# Mutating a minibinder against an RNA 2',3'-cyclic phosphodiesterase

The target is RNA 2',3'-cyclic phosphodiesterase from Candidatus Wolfebacteria.

Target sequence: MKKSLFIAINIPPEAIEAVRQLLQADSATYPDLYANARMTPSQDWHITVLYLGEQEEHSIDVIERIITDVARQITIPQLAIKMLTTAPPHRPPRMIWATLLAESNTVLGTFKKGVLQELANHAIHPQGEQFANFNGHITLARLPEGRKIADHAIALAHTIPIPVARIDIMETHLESTGAKYSIVRSIPLLHE

Starting binder: MAKLIQEFDRERDGINYHVRVFQTRDKDGKIIWIIIVEDENGRVRIYEIDSDTELHDFIANGV

All structures and binding effects described here come from computer prediction, not from laboratory measurement.

## Mutant 1

How does D57T, in the binder's helix, compare with the reference (the best design so far, here the starting binder)?

Prediction: It is a far poorer predicted binder. D57 forms a salt bridge with target R142, whereas the mutant cannot be placed reliably on the target. Threonine is uncharged and less suited to helices, and either property could contribute.

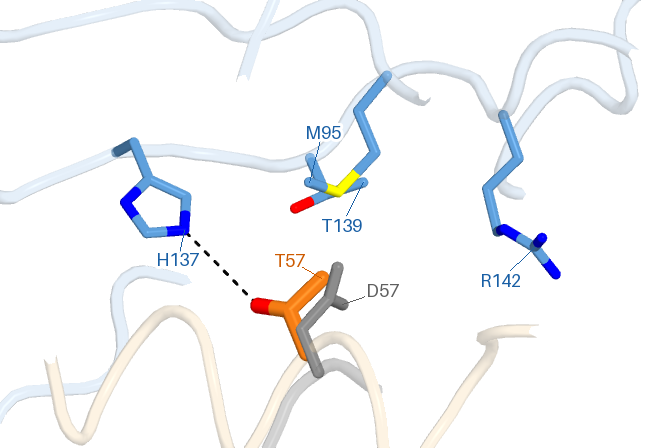
D57T near target M95, H137, T139 and R142, with the old side chain gray, the new one orange and target residues blue. Each close-up shows one of several predicted models, with close polar atoms joined by dashes; only those that persist from model to model count as bonds in the text.

## Mutant 2

What happens with R10E in the binder's first strand and Y47N in its fourth?

Prediction: The predicted effect is strongly negative. R10 only grazes the target's L174–G178 stretch, while Y47 rests against target R94 and hydrogen-bonds to target E145. Asparagine lacks tyrosine's reach and flat ring, but no dependable complex emerges, and this pair cannot separate the mutations.

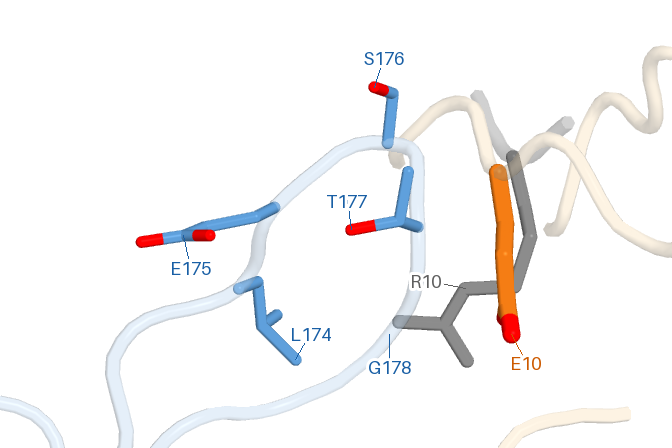
R10E beside target residues L174 to G178.

## Mutant 3

How does the binder fare with Q6W in the first strand and H56I in the helix?

Prediction: It becomes a much poorer predicted binder, with no trustworthy placement. Q6 makes only glancing contact, but H56 packs against target F6 and Y51 and hydrogen-bonds to target T172. Isoleucine's side chain cannot make that bond, though the bulky tryptophan may also be responsible.

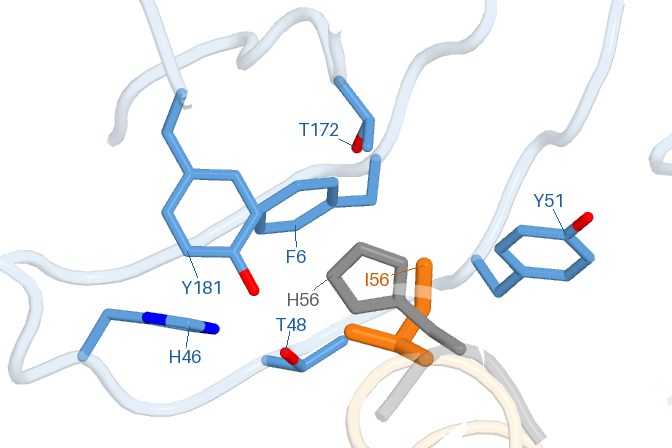
H56I among target F6, H46, T48, Y51, T172 and Y181.

## Mutant 4

What does E38I do in the binder's third strand?

Prediction: Predicted binding is essentially unchanged, and the reference stays. Neither side chain keeps contact with the target, which probably explains the tolerance. Binder I5 and F58 lose contacts with target Q127 and R94, respectively, at no evident cost.

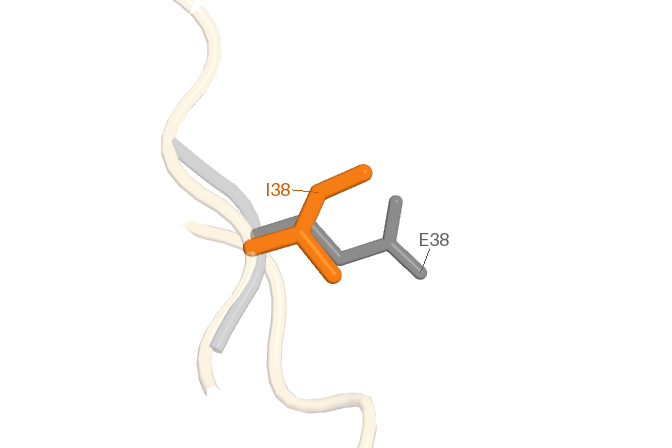
E38I, with no target residue close enough to draw.

## Mutant 5

What follows from L55A in the helix?

Prediction: The predicted effect is negative. L55 lies against target Y51, while alanine holds no lasting contact. Binder D52 also loses Y51, and binder I59 loses target L174. Despite new contacts from binder Q23, the smaller side chain seems to loosen this hydrophobic patch.

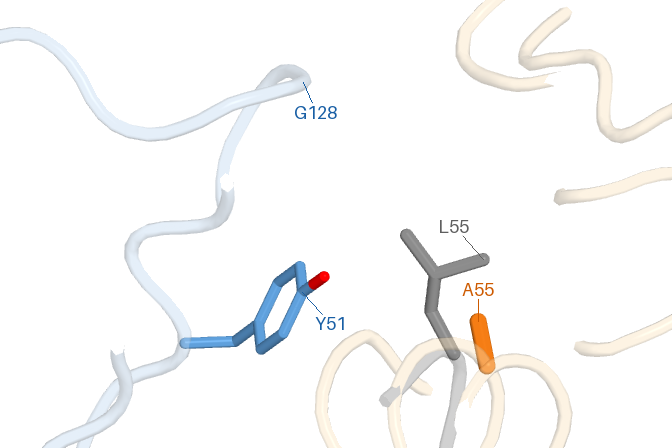
L55A near target Y51 and G128.

## Mutant 6

What does the first-strand mutation R10E do alone?

Prediction: This is a far poorer predicted binder, without a reliable complex, so R10E could by itself account for mutant 2. Arginine's faint contacts do not explain the size of the loss. Repulsion between the new glutamate and target E175 is one possibility.

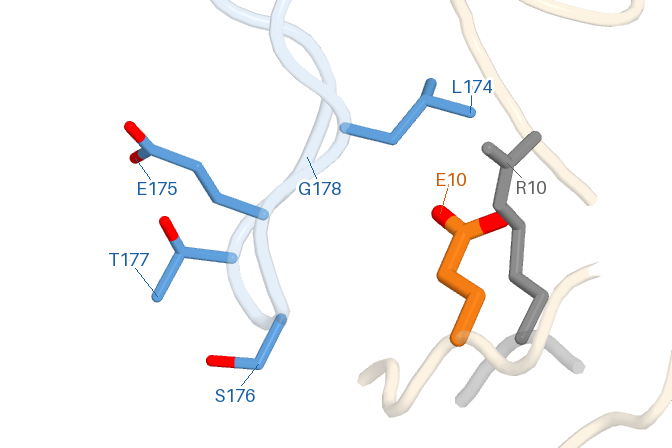
R10E alongside target L174, E175, S176, T177 and G178.

## Mutant 7

What is the effect of Y47W in the fourth strand?

Prediction: Predicted binding is much poorer, and the binder's position becomes uncertain. Tryptophan is aromatic too, but it is larger and lacks the hydroxyl. Tyrosine's particular shape may be what lets it both lean on target R94 and bond to target E145.

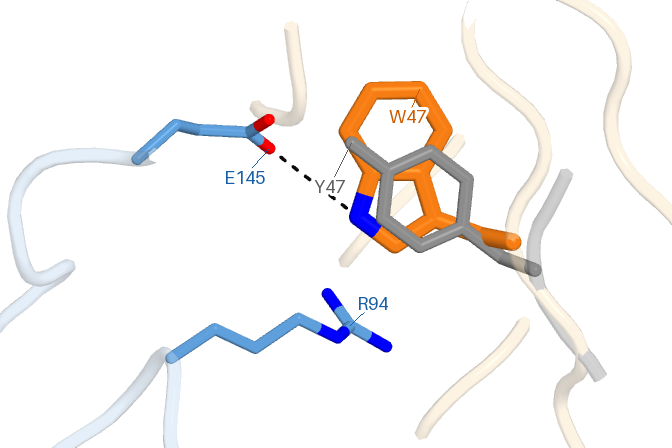
Y47W next to target R94 and E145.

## Mutant 8

How do D50E, in the loop before the helix, and N61D, in the loop after it, perform together?

Prediction: The mutant is a better predicted binder and becomes the reference. Position 50 exchanges a salt bridge with target R91 and a backbone bond to target Q130 for packing against R91. Position 61 gives up hydrogen bonds to target A179 and Y181 but gains salt bridges with target R38 and R142. Binder D57 loses its R142 salt bridge and engages target M95 and H137. An acid between arginines is a plausible source of the gain, although neither mutation is tested alone.

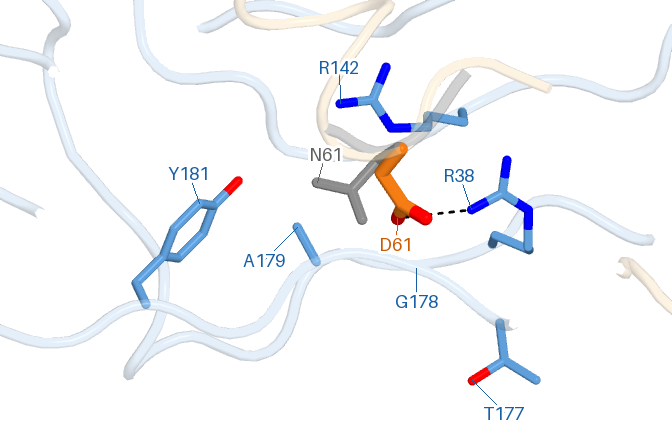
N61D near target R38, R142, A179 and Y181.

## Mutant 9

What happens when E11R, in the first strand, accompanies the reversal D61N?

Prediction: The predicted effect is negative. Position 11 keeps its backbone pairing with target S176 but stops packing against it. N61 recovers its bonds to target A179 and Y181 and forfeits the salt bridges. This fits a preference for an acid at 61, though E11R may share the cost.

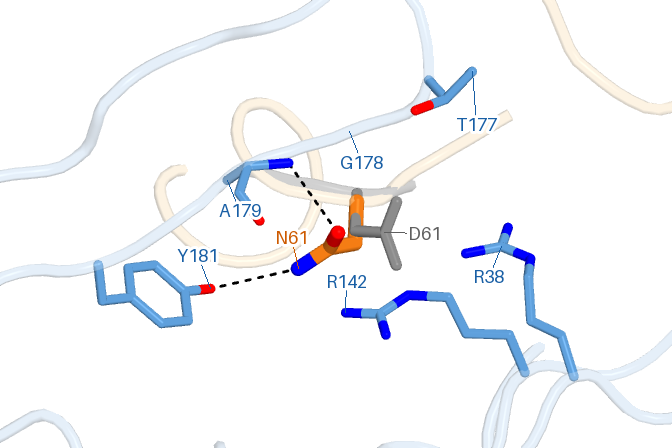
D61N near target R38, R142, A179 and Y181.

## Mutant 10

What does G62E do in the binder's terminal loop?

Prediction: It gives a poorer predicted binder. Glycine scarcely meets the target, while glutamate forms salt bridges with target R94 and R142. However, binder E11 loses its backbone pairing with target S176, and binder R12 stops packing against target R38. The new attraction may shift the binder, or the loop may need glycine's flexibility.

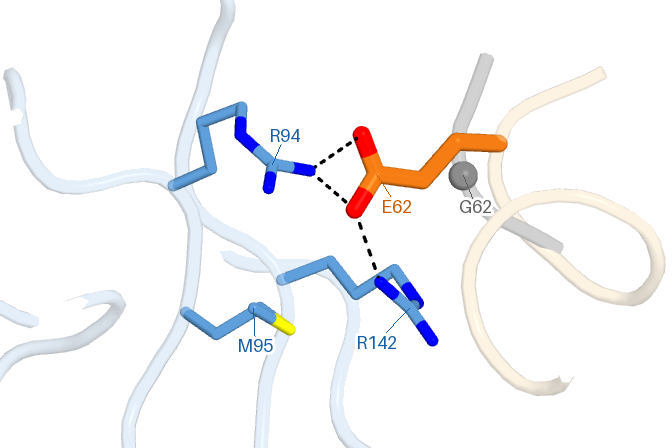
G62E near target R94, M95 and R142.

## Mutant 11

How does R12H in the first strand combine with I59L in the helix?

Prediction: Together they have a negative predicted effect. Histidine still touches target R38 and eases the meeting of like charges, but loses arginine's hydrogen bond to the backbone of target T177. L59 keeps contact with target Y51 but loses target L174. Either loss could matter.

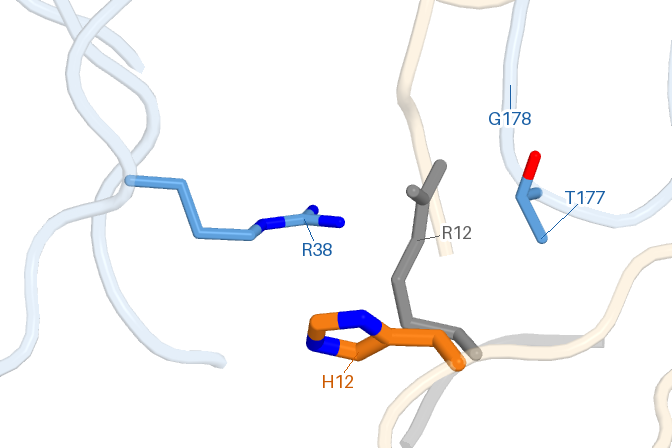
R12H near target R38, T177 and G178.

## Mutant 12

What about R12N in the first strand with T53M in the helix?

Prediction: The result is a far poorer predicted binder. N12 loses the bond to target T177 and only brushes target R38. M53 keeps threonine's contact with target T48 and extends to target F134 and N135. Shortening residue 12 may be costly, or methionine may crowd the site.

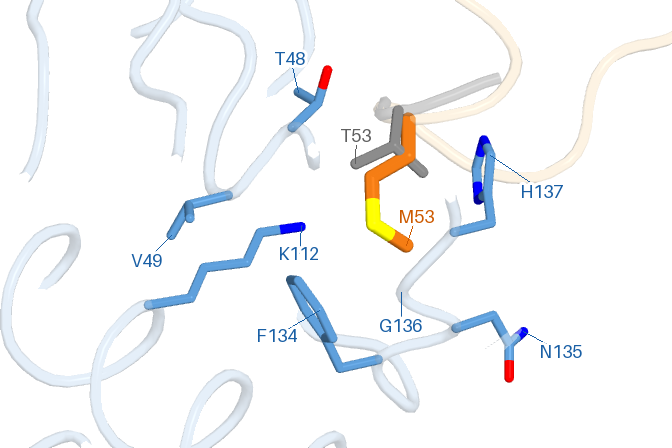
T53M among target residues including T48, F134 and N135.

## Mutant 13

How does the binder respond to Q6K in the first strand and D26N in the second?

Prediction: The predicted effect is positive, and both mutations enter the reference. Q6 hardly engages the target, whereas the long, positive K6 forms a salt bridge with target E54. Position 26 has no persistent contact before or after. Lysine is the likelier contributor, though it is not tested separately.

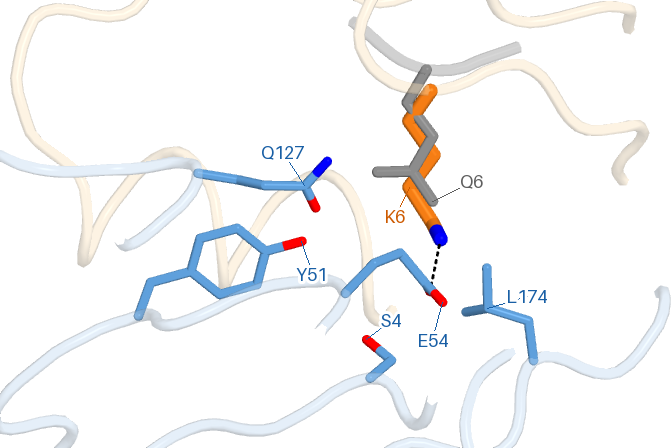
Q6K near target S4, Y51, E54, Q127 and L174.

## Mutant 14

What comes of I31S in the third strand and D61W in the terminal loop?

Prediction: Predicted binding is far poorer. S31 keeps the backbone bond to target Q130 and adds a bond to the backbone of target E129. W61 spreads over target R142, G178, A179 and Y181 but loses the salt bridge with target R38. Binder H56 also loses target H46 and T48. Charge may suit position 61 better than bulk, although I31S could contribute.

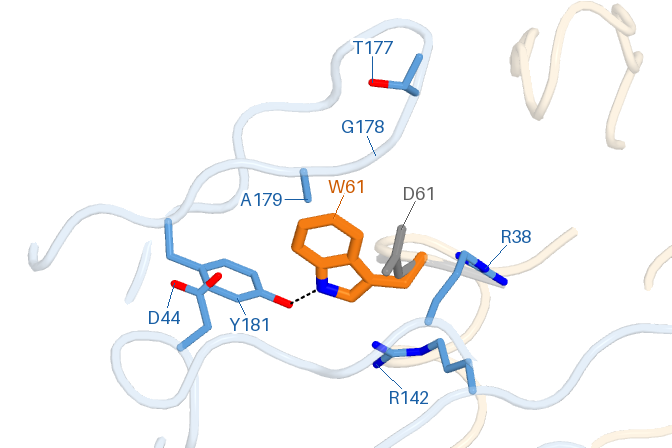
D61W among target residues including R38, R142, A179 and Y181.

## Mutant 15

What happens with Y47W in the fourth strand and L55I in the helix?

Prediction: The pair has a strongly negative predicted effect. I55 packs against target Y51 as leucine does, but W47 only skims target R94 and E145, losing tyrosine's packing and hydrogen bond. Given mutant 7, tryptophan is the likelier cause.

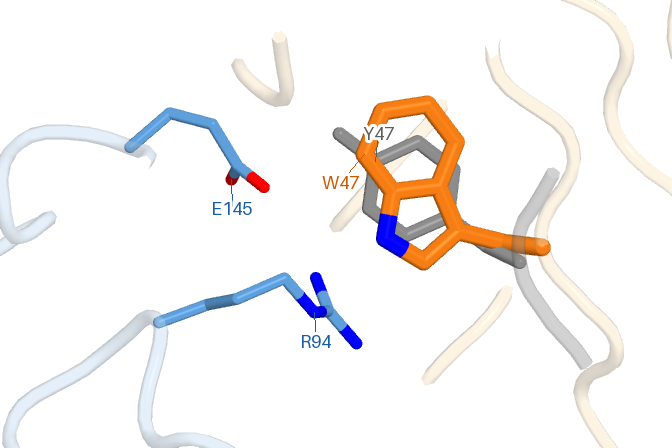
Y47W beside target R94 and E145.

## Mutant 16

What does Q23R do in the second strand?

Prediction: This is a better predicted binder and becomes the reference. Glutamine just reaches target Q127, while arginine hydrogen-bonds to the backbone of target Q127 and E129. Binder W33 also gains a bond to Q127, though binder H56 loses one to target T48. Arginine's length and hydrogen-bond donors appear to suit this loop's carbonyls.

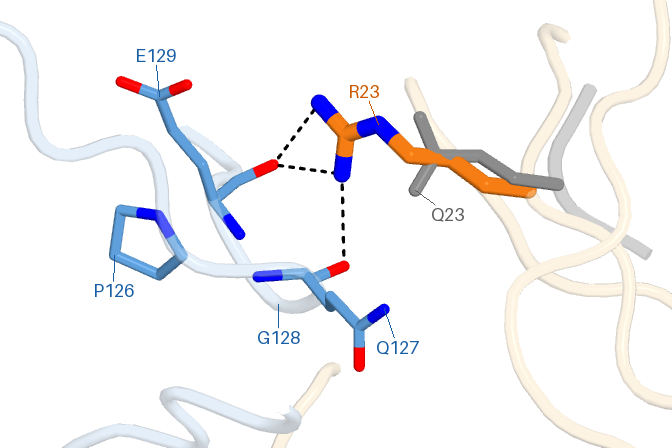
Q23R beside target P126, Q127, G128 and E129.

## The overall best design

Mutant 16 carries Q6K, Q23R, D26N, D50E and N61D, and is a far better predicted binder than the starting design.

Final sequence: MAKLIKEFDRERDGINYHVRVFRTRNKDGKIIWIIIVEDENGRVRIYEIESDTELHDFIADGV

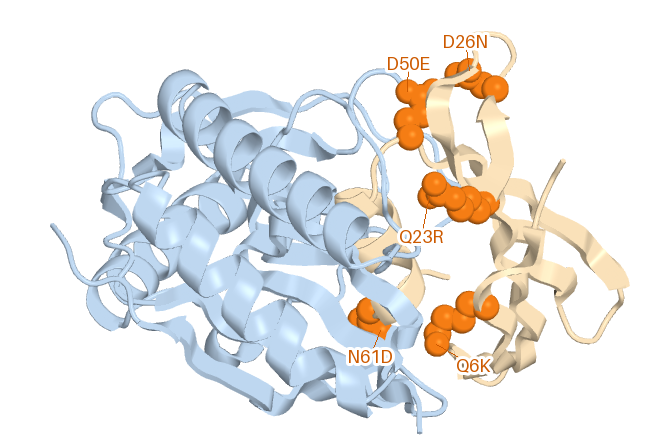
The final complex, with the target pale blue, the binder pale orange and side chains that differ from the start as orange spheres.

## What this target wants from a binder

The predictions favor a helix that covers target Y51 with hydrophobic binder residues L55 and I59, while binder H56 supplies both packing and hydrogen bonding nearby. They favor acids at binder positions 57 and 61, toward target R142 and R38, and tyrosine at 47, against target R94 and E145.

In the binder's strands, the favored design has long, positive side chains: K6 for target E54, R23 for the backbone of target Q127 and E129, and R12 for that of target T177.

The predictions disfavor glutamate at binder positions 10 and 62, tryptophan at 47, alanine at 55 and threonine at 57. Bulk at 53 or 61 and shorter residues at 12 are also suspect, though seen only in paired mutations. Added contacts can accompany poorer predicted binding, so judge each mutation by the whole interface.